The binder covers a patch on a bacterial type II toxin-antitoxin mRNA interferase toxin of the RelE/StbE family, where helices lie alongside a strand near the N-terminus. Isoleucines and a phenylalanine make up the nonpolar part of this surface, with charged and polar side chains around them. The binder is a 124-residue nanobody (VHH), numbered sequentially along its chain. Nothing here has been assayed: every structure and every effect on binding is a model's prediction.

Target sequence: MKIISIKISSHYAKTFDCLPQRAQRKAIEKIKVFQENPFDLSLRTHPLSGKEYKTWAFWIDFRYRIKFFFLSEREVLFLEAGTHSIYK

Starting nanobody: QVQLVESGGGLVQAGGSLRLSCAASERPISDYTMGWFRQAPGKEREFVAAISRSGSSTDYADSVKGRFTISRDNNKNTISLQMNSLKPEDTAVYYCAASDLVIDSSRENFYDHWGQGTQVTVSS

Predicted complex (target, then binder):
């Protein structure tokens, strides 16, 4: 379903700013797709193995991901952006 | 495409107040997160304020908190910035901006649509 609210952590904001400009632009495009349908096939949205909470990630491109958590069916918290090493 | 036109700028004495308005056309503002940015001579453009699509969430630069208030009026298809207790350092061109994202963000690259700007000059 359509996402109506995206909250961000300070860690997400910092890690997003560290992405190359090309990846930042691509991330903005992918976030627009995510808002319309977080499970759009182009995003490759998938759950992560985690110890605290059920976290998820979607692809910016082959190299970069966004890690997030569902706060509700239509509300998410973005946690971190970067390479797949953020899955930890 | 949404079109944005700022108005309400001008010359005001320090300590005074000014209300900026941003009129949107072609699309309803309810489809957008809206923001205000400003650029002083010789400086980079900086974030001032943002308001969510619903109006339930607002964010402000630290330098304007408590003095400036962003609001939206869906009936008039406008966004406003009430600026109180103005200081000479508030002198800048003020820009209205709109984003397709549902993120309230101080990052200008999250905003896809920009007005032409309106000059605010605060004299001592």
């Amino acid at each position: 379903m359509k996402i109506i609210s995206i909250k961000i952590s300070s860690h997400y904001a910092k890690t997003f700013d560290c992405l190359p400009q090309r990846a930042q632009r691509k991330a903005i495009e992918k976030i627009k797709v995510f808002q319309e349908n977080p499970f759009d096939l182009s995003l490759r949205t998938h759950p992560l193995s985690g110890k605290e909470y059920k976290t998820w990630a979607f692809w910016i491109d082959f190299r970069y991901r966004i890690k997030f958590f569902f706060l509700s069916e239509r509300e998410v918290l973005f946690l971190e952006a970067g390479t797949h090493s953020i899955y930890k | 495409q949404v079109q944005l036109v700022e108005s309400g700028g001008g010359l005001v004495q320090a300590g005074g107040s000014l209300r900026l308005s941003c009129a949107a056309s072609e699309r309803p503002i309810s489809d957008y997160t809206m923001g205000w940015f400003r650029q002083a001579p010789g400086k980079e453009r900086e974030f001032v304020a943002a308001i969510s699509r619903s109006g339930s969430s607002t964010d402000y630069a630290d330098s304007v908190k408590g003095r400036f208030t962003i609001s939206r009026d869906n009936n008039k298809n406008t966004i406003s910035l009430q600026m109180n207790s103005l200081k000479p350092e508030d002198t800048a061109v003020y820009y209205c901006a709109a984003s397709d994202l549902v993120i309230d963000s101080s990052r200008e690259n999250f905003y896809d649509h920009w007005g032409q700007g309106t000059q605010v000059t605060v004299s001592s």

The starting interface is built from CDR3. Binder L101, V102, I103, N109 and F110 rest against the target, while binder R107 and D112 form salt bridges with target D17 and K32. Each design is made from, and compared with, the best so far, called the incumbent.

As far as predicted binding goes, I103F is strongly detrimental. Binder I103 lies against target I6 and I31, between strand and helix. With phenylalanine there, the model cannot place the binder reliably, so there are no new contacts to explain the loss.

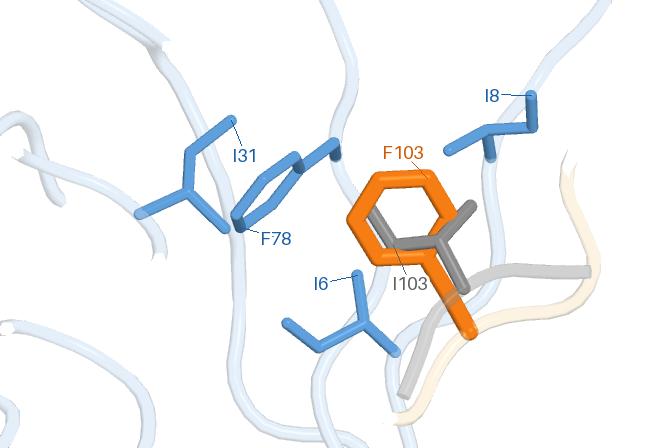
I103F near target I6, I8, I31 and F78, with the old side chain gray, the new one orange and target residues blue. Each close-up shows one of several predicted models, with close polar atoms joined by dashes; the discussion ignores those that don't recur across predictions.

I103V with D112E is expected to yield a looser binder. V103 still touches target I6 but no longer reaches I31, whereas E112 preserves the salt bridge to target K32. The shorter nonpolar side chain is a plausible cause, though the two substitutions are not separated.

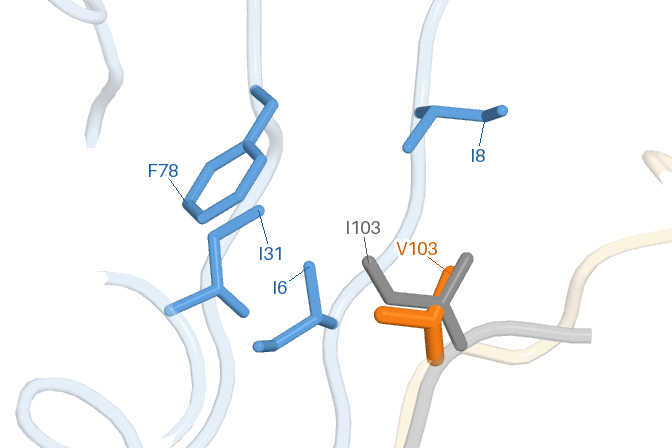
I103V with target I6, I8, I31 and F78.

Versus the incumbent, the L101K, I103M variant is probably a much weaker binder. No dependable complex emerges. Binder L101 normally leans on target I31 and K32, so lysine would put a positive charge beside both a nonpolar side chain and a like charge. Methionine's share of the loss is unknown.

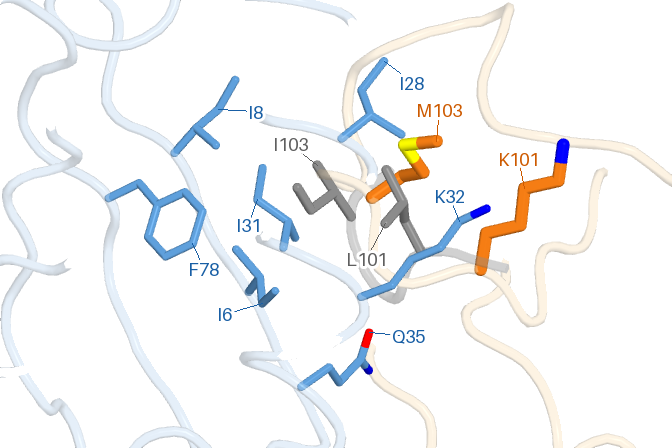
L101K and I103M among target I6, I8, I28, I31 and K32.

From what the model says, D100E with R107D likely diminishes binding. E100 keeps the backbone hydrogen bond to target Q35, but D107 replaces the salt bridge to target D17 with two neighboring negative charges, which presumably repel. Binder I103 also loses target I31. The design falls behind despite new backbone hydrogen bonds from binder V102 and D104 to target I6, and a salt bridge from D104 to target K7.

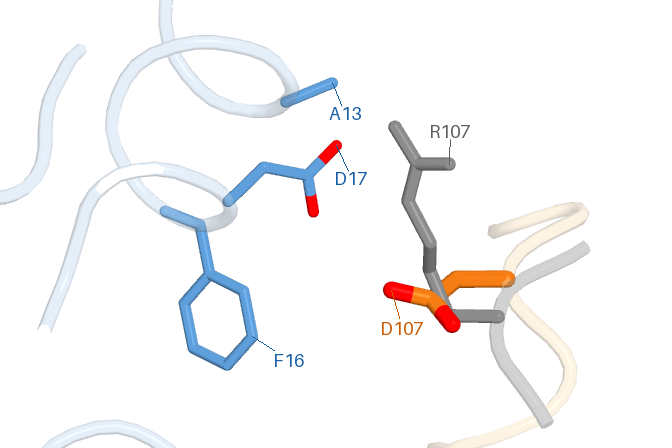
R107D beside target A13, F16 and D17.

The substitution set D100E, I103F outperforms the incumbent in prediction. E100 retains the backbone bond to target Q35, and F103 adds target I8 to the existing contacts with I6 and I31, suggesting that the ring fills more of this nonpolar patch. Yet I103F alone fared very poorly, so its value appears to depend on E100, for reasons the contacts do not reveal. Both substitutions are carried forward.

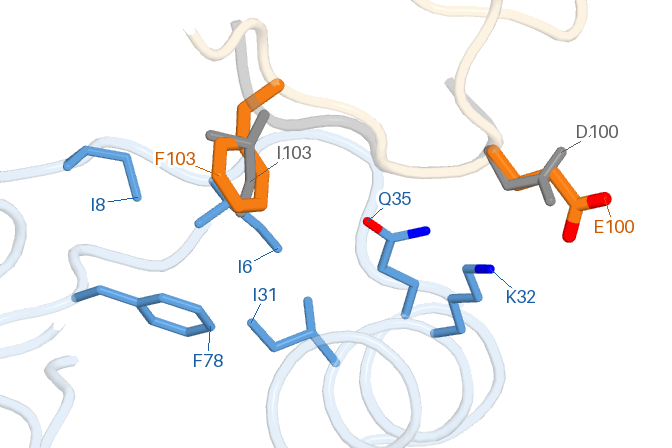
D100E and I103F with target I6, I8, I31, K32 and Q35.

Predicted affinity after E100Y and D112Q stands far below that of the incumbent. The binder's placement becomes uncertain. E100 was bonded through the backbone to target Q35, and D112 was paired with target K32. Removing both acids near that lysine may be the problem, as may the bulk of tyrosine.

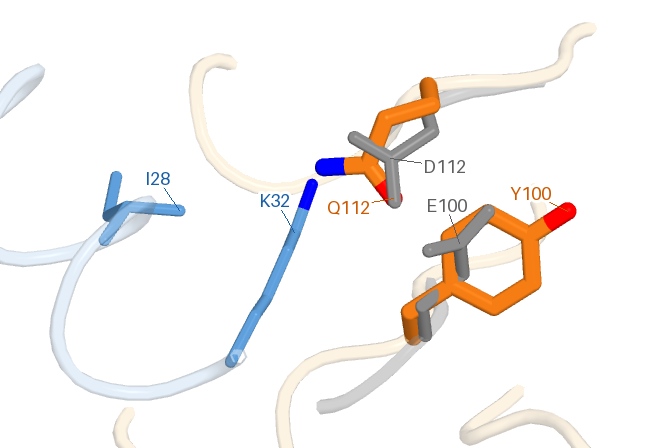
E100Y and D112Q laid onto the earlier design's pose, near target I28 and K32.

For modelled binding, R53K with N109D is detrimental. In CDR2, binder R53 only grazes target Q35, and K53 makes no lasting contact. Binder N109 had a hydrogen bond to target Q24 and rested on I28, whereas D109 merely brushes target R25, I28 and K32. Binder R107 gains contact with I28 but loses its salt bridge to target D17. A carboxylate may be a poor neighbor for I28, even with basic residues nearby.

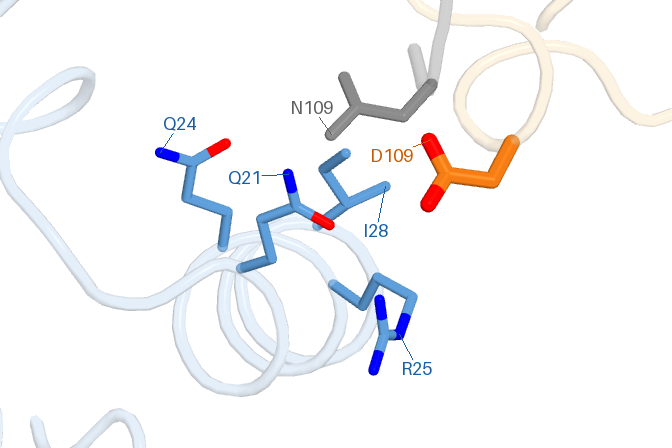
N109D facing target Q21, Q24, R25 and I28.

S57D and N109L, applied to the incumbent, yield a binder predicted to be tighter. In CDR2, where S57 had no stable contact, D57 forms a salt bridge with target K7. L109 gives up the hydrogen bond to target Q24 and lies against R25 and I28, while binder R107 loses contact with target F16. Either the charge pair or the added nonpolar surface could account for the gain, and both substitutions are kept.

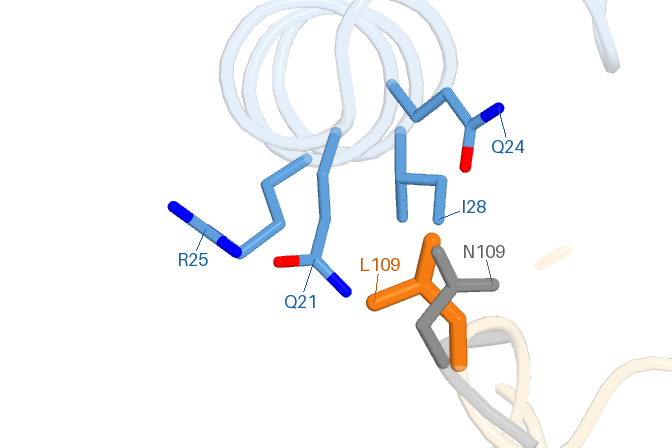
N109L facing target Q21, Q24, R25 and I28.

Against the incumbent, the L101G variant is probably far weaker. The leucine covers target I28, I31 and K32, and without it the model finds no trustworthy binding position. Glycine removes that packing and makes the loop more flexible, and either effect could matter.

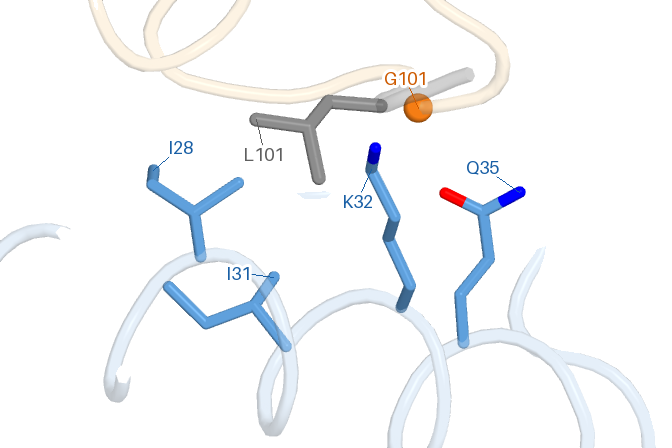
L101G opposite target I28, I31, K32 and Q35.

According to the model, L101H with F110R likely diminishes binding sharply. The complex is again unresolved. Binder L101 and F110 both touch target I28, and F110 also meets target F16. A polar ring and a charged side chain would be expected to suit these greasy partners badly, though the blame cannot be divided.

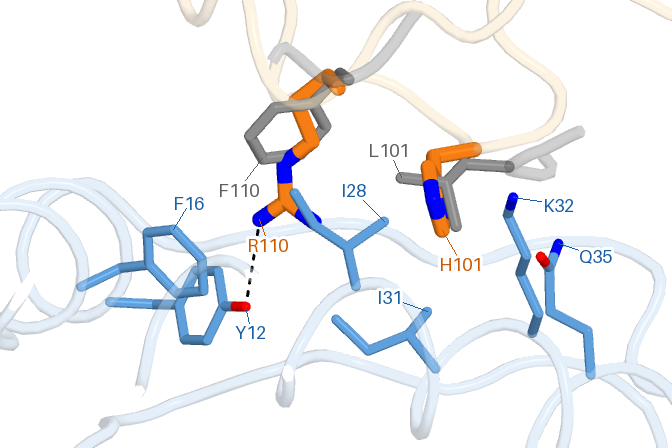
L101H and F110R near target F16, I28, I31 and K32.

In computed standing, V102D underperforms the incumbent by a wide margin. Binder V102 nestles against target I4, S5, I6 and Q35, with a backbone hydrogen bond to Q35. The aspartate variant has no reliable pose, plausibly because a charge is costly to bury against isoleucines.

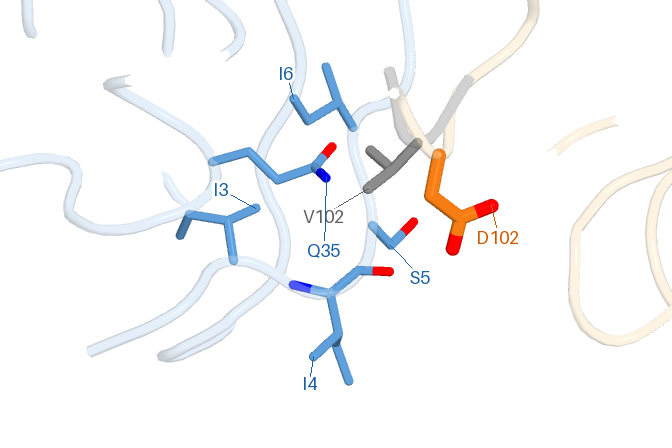
V102D alongside target I3, I4, S5, I6 and Q35.

Modelled affinity after L109Y falls far below the incumbent's. Tyrosine leaves the leucine's partners, target R25 and I28, to touch target F16 and hydrogen-bond to D17. Meanwhile, binder F103 loses target I31, and binder R107 loses a hydrogen bond to target Q24. The large ring seems to settle elsewhere and disturb the loop, with its new contacts failing to compensate.

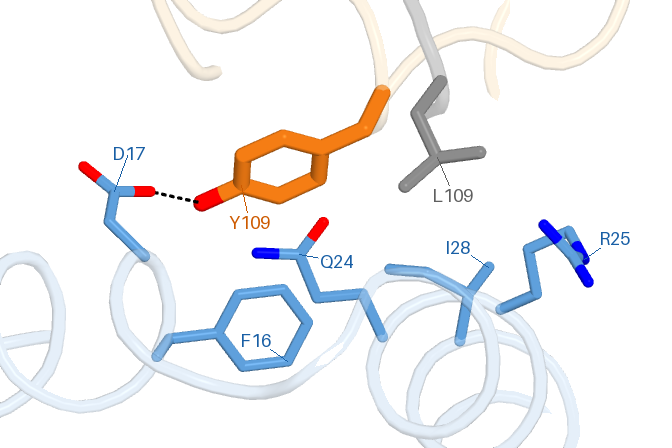
L109Y among target F16, D17, Q24, R25 and I28.

Where predicted binding is concerned, F110L is highly detrimental. Binder F110 spans target F16 and I28, but leucine reaches only I28, and binder F103 again loses target I31. Nonpolar character alone seems insufficient here, and the ring's reach to F16 probably matters.

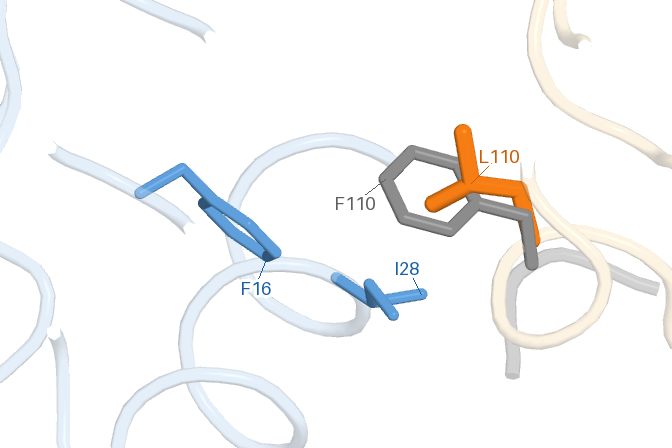
F110L with target F16 and I28.

Applying L109F and D112Y is expected to give a much looser binder. The model offers no convincing arrangement of the two proteins. The pair replaces the leucine on target R25 and I28 and removes the acid paired with target K32. A poor fit for rings at binder position 109 would agree with L109Y, but the lost salt bridge could contribute too.

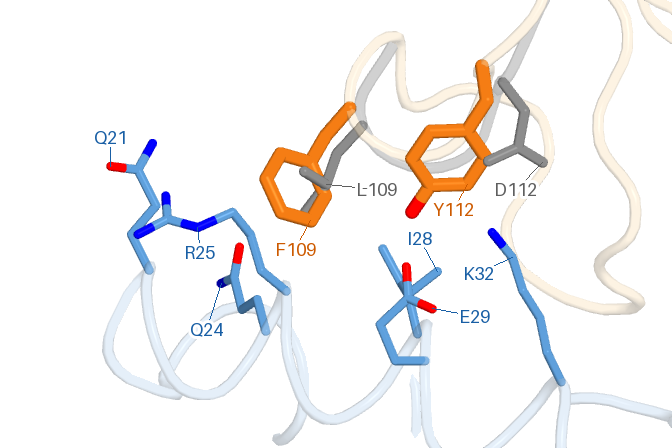
L109F and D112Y laid onto the earlier design's pose, near target Q24, R25, I28 and K32.

Compared with the incumbent, F103W is probably the weaker binder by far. Binder F103 fits against target I6, I8 and I31, whereas tryptophan leaves the pose undetermined. Its double ring may exceed the space between strand and helix.

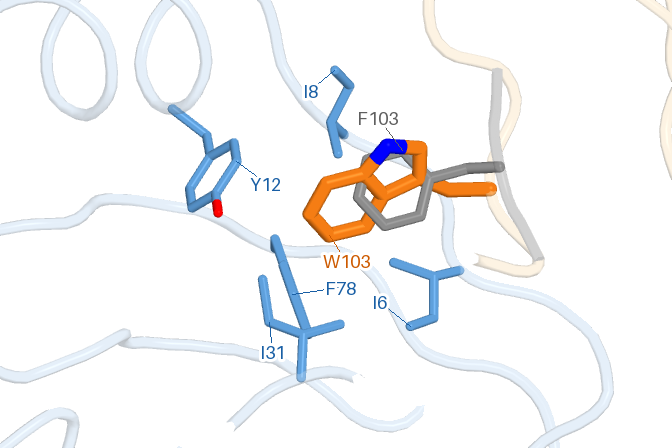
F103W among target I6, I8, Y12, I31 and F78.

The model indicates that D104L likely enhances binding. Neither aspartate nor leucine at this CDR3 position holds a steady contact with the target, and binder F103 actually loses target I31, so the contacts do not explain the gain. An effect on loop shape or charge is possible. The result also cautions against blaming earlier losses on the I31 contact alone. D104L joins the incumbent.

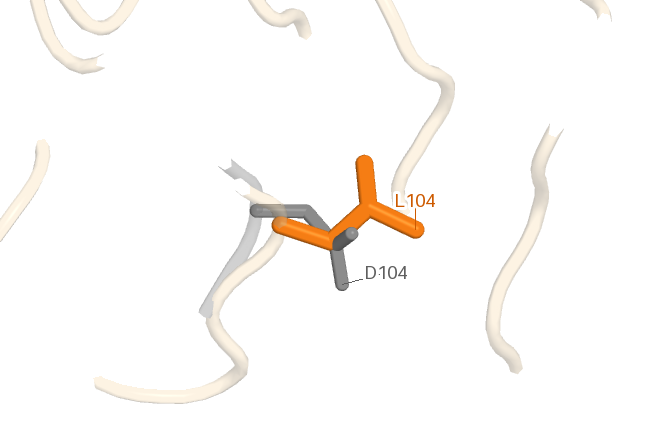
D104L, with no target residue close enough to be drawn.

The set L101I, F103L roughly matches the incumbent in predicted binding. Binder L101 now touches only target I31, while I101 also reaches I28 and K32. L103 keeps the phenylalanine's contacts with target I6 and I8 and adds F78. The salt bridge from binder D57 to target K7, absent in the incumbent, reappears. These extra contacts bring no clear advantage, and the pair is not adopted.

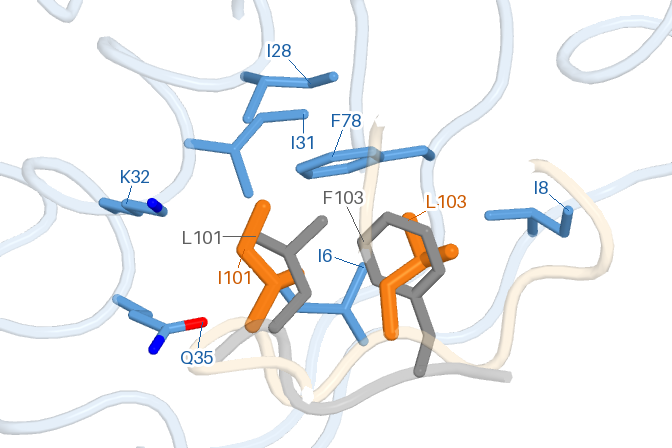
L101I and F103L with target I6, I8, I28, I31, K32 and F78.

Expected affinity after R107K is about level with the incumbent's. Lysine forms a salt bridge with target D17 just as arginine does, suggesting that the positive charge matters more than which residue carries it. The incumbent retains R107.

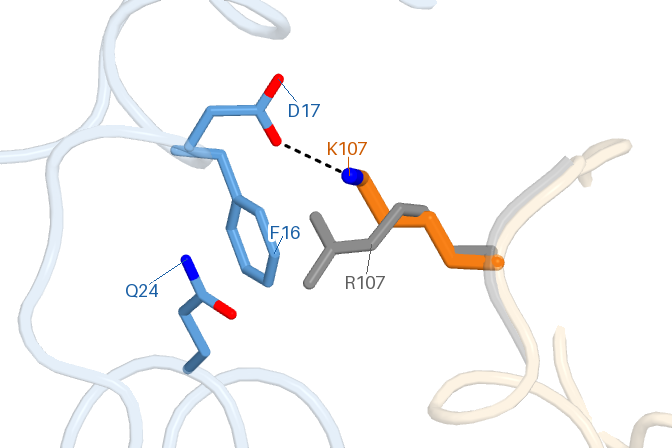
R107K near target F16, D17 and Q24.

The best design overall carries S57D, D100E, I103F, D104L and N109L. It is predicted to bind far better than the starting nanobody, and its interface is modelled with confidence. In this complex, binder E100 also rests against target K32 and joins D112 in forming a salt bridge to it.

Final nanobody: QVQLVESGGGLVQAGGSLRLSCAASERPISDYTMGWFRQAPGKEREFVAAISRSGSDTDYADSVKGRFTISRDNNKNTISLQMNSLKPEDTAVYYCAASELVFLSSRELFYDHWGQGTQVTVSS

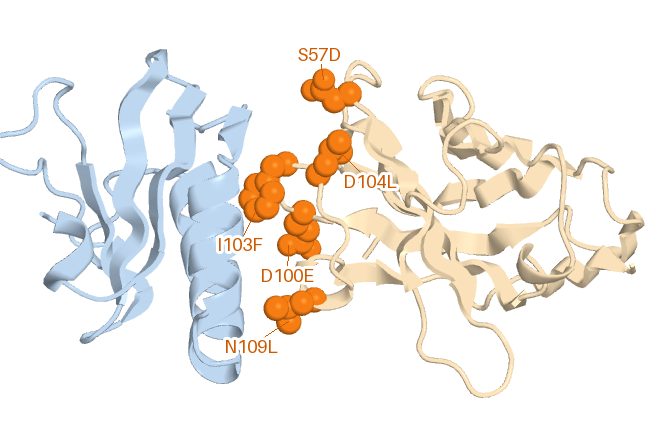
The whole final complex, with the target pale blue, the binder pale orange and side chains that differ from the start as orange spheres.

The predictions favor a CDR3 that lays well-fitted nonpolar side chains across the target's strand and helices. Binder position 101 suits leucine against target I31, and V102 covers target I4 to I6 while its backbone bonds to Q35. Phenylalanine at 103 meets target I6 and I8, but is favored only in the company of E100; isoleucine at 101 and leucine at 103 are tolerated as a pair. Target I28 is well served by binder L109 and F110, with the latter also reaching target F16.

Around this core, the model prefers complementary charges: acids at binder 100 and 112 for target K32, and arginine or lysine at 107 for target D17. Leucine at 104 is favored without a direct contact, while the value of binder D57 is less certain. The predictions argue against glycine at 101, aspartate at 102, tryptophan at 103, tyrosine at 109 and shrinking F110 to leucine. Designs with polar residues at 101, an acid at 107 or 109, or no acid at 112 also fare poorly, though each of those carries a second substitution.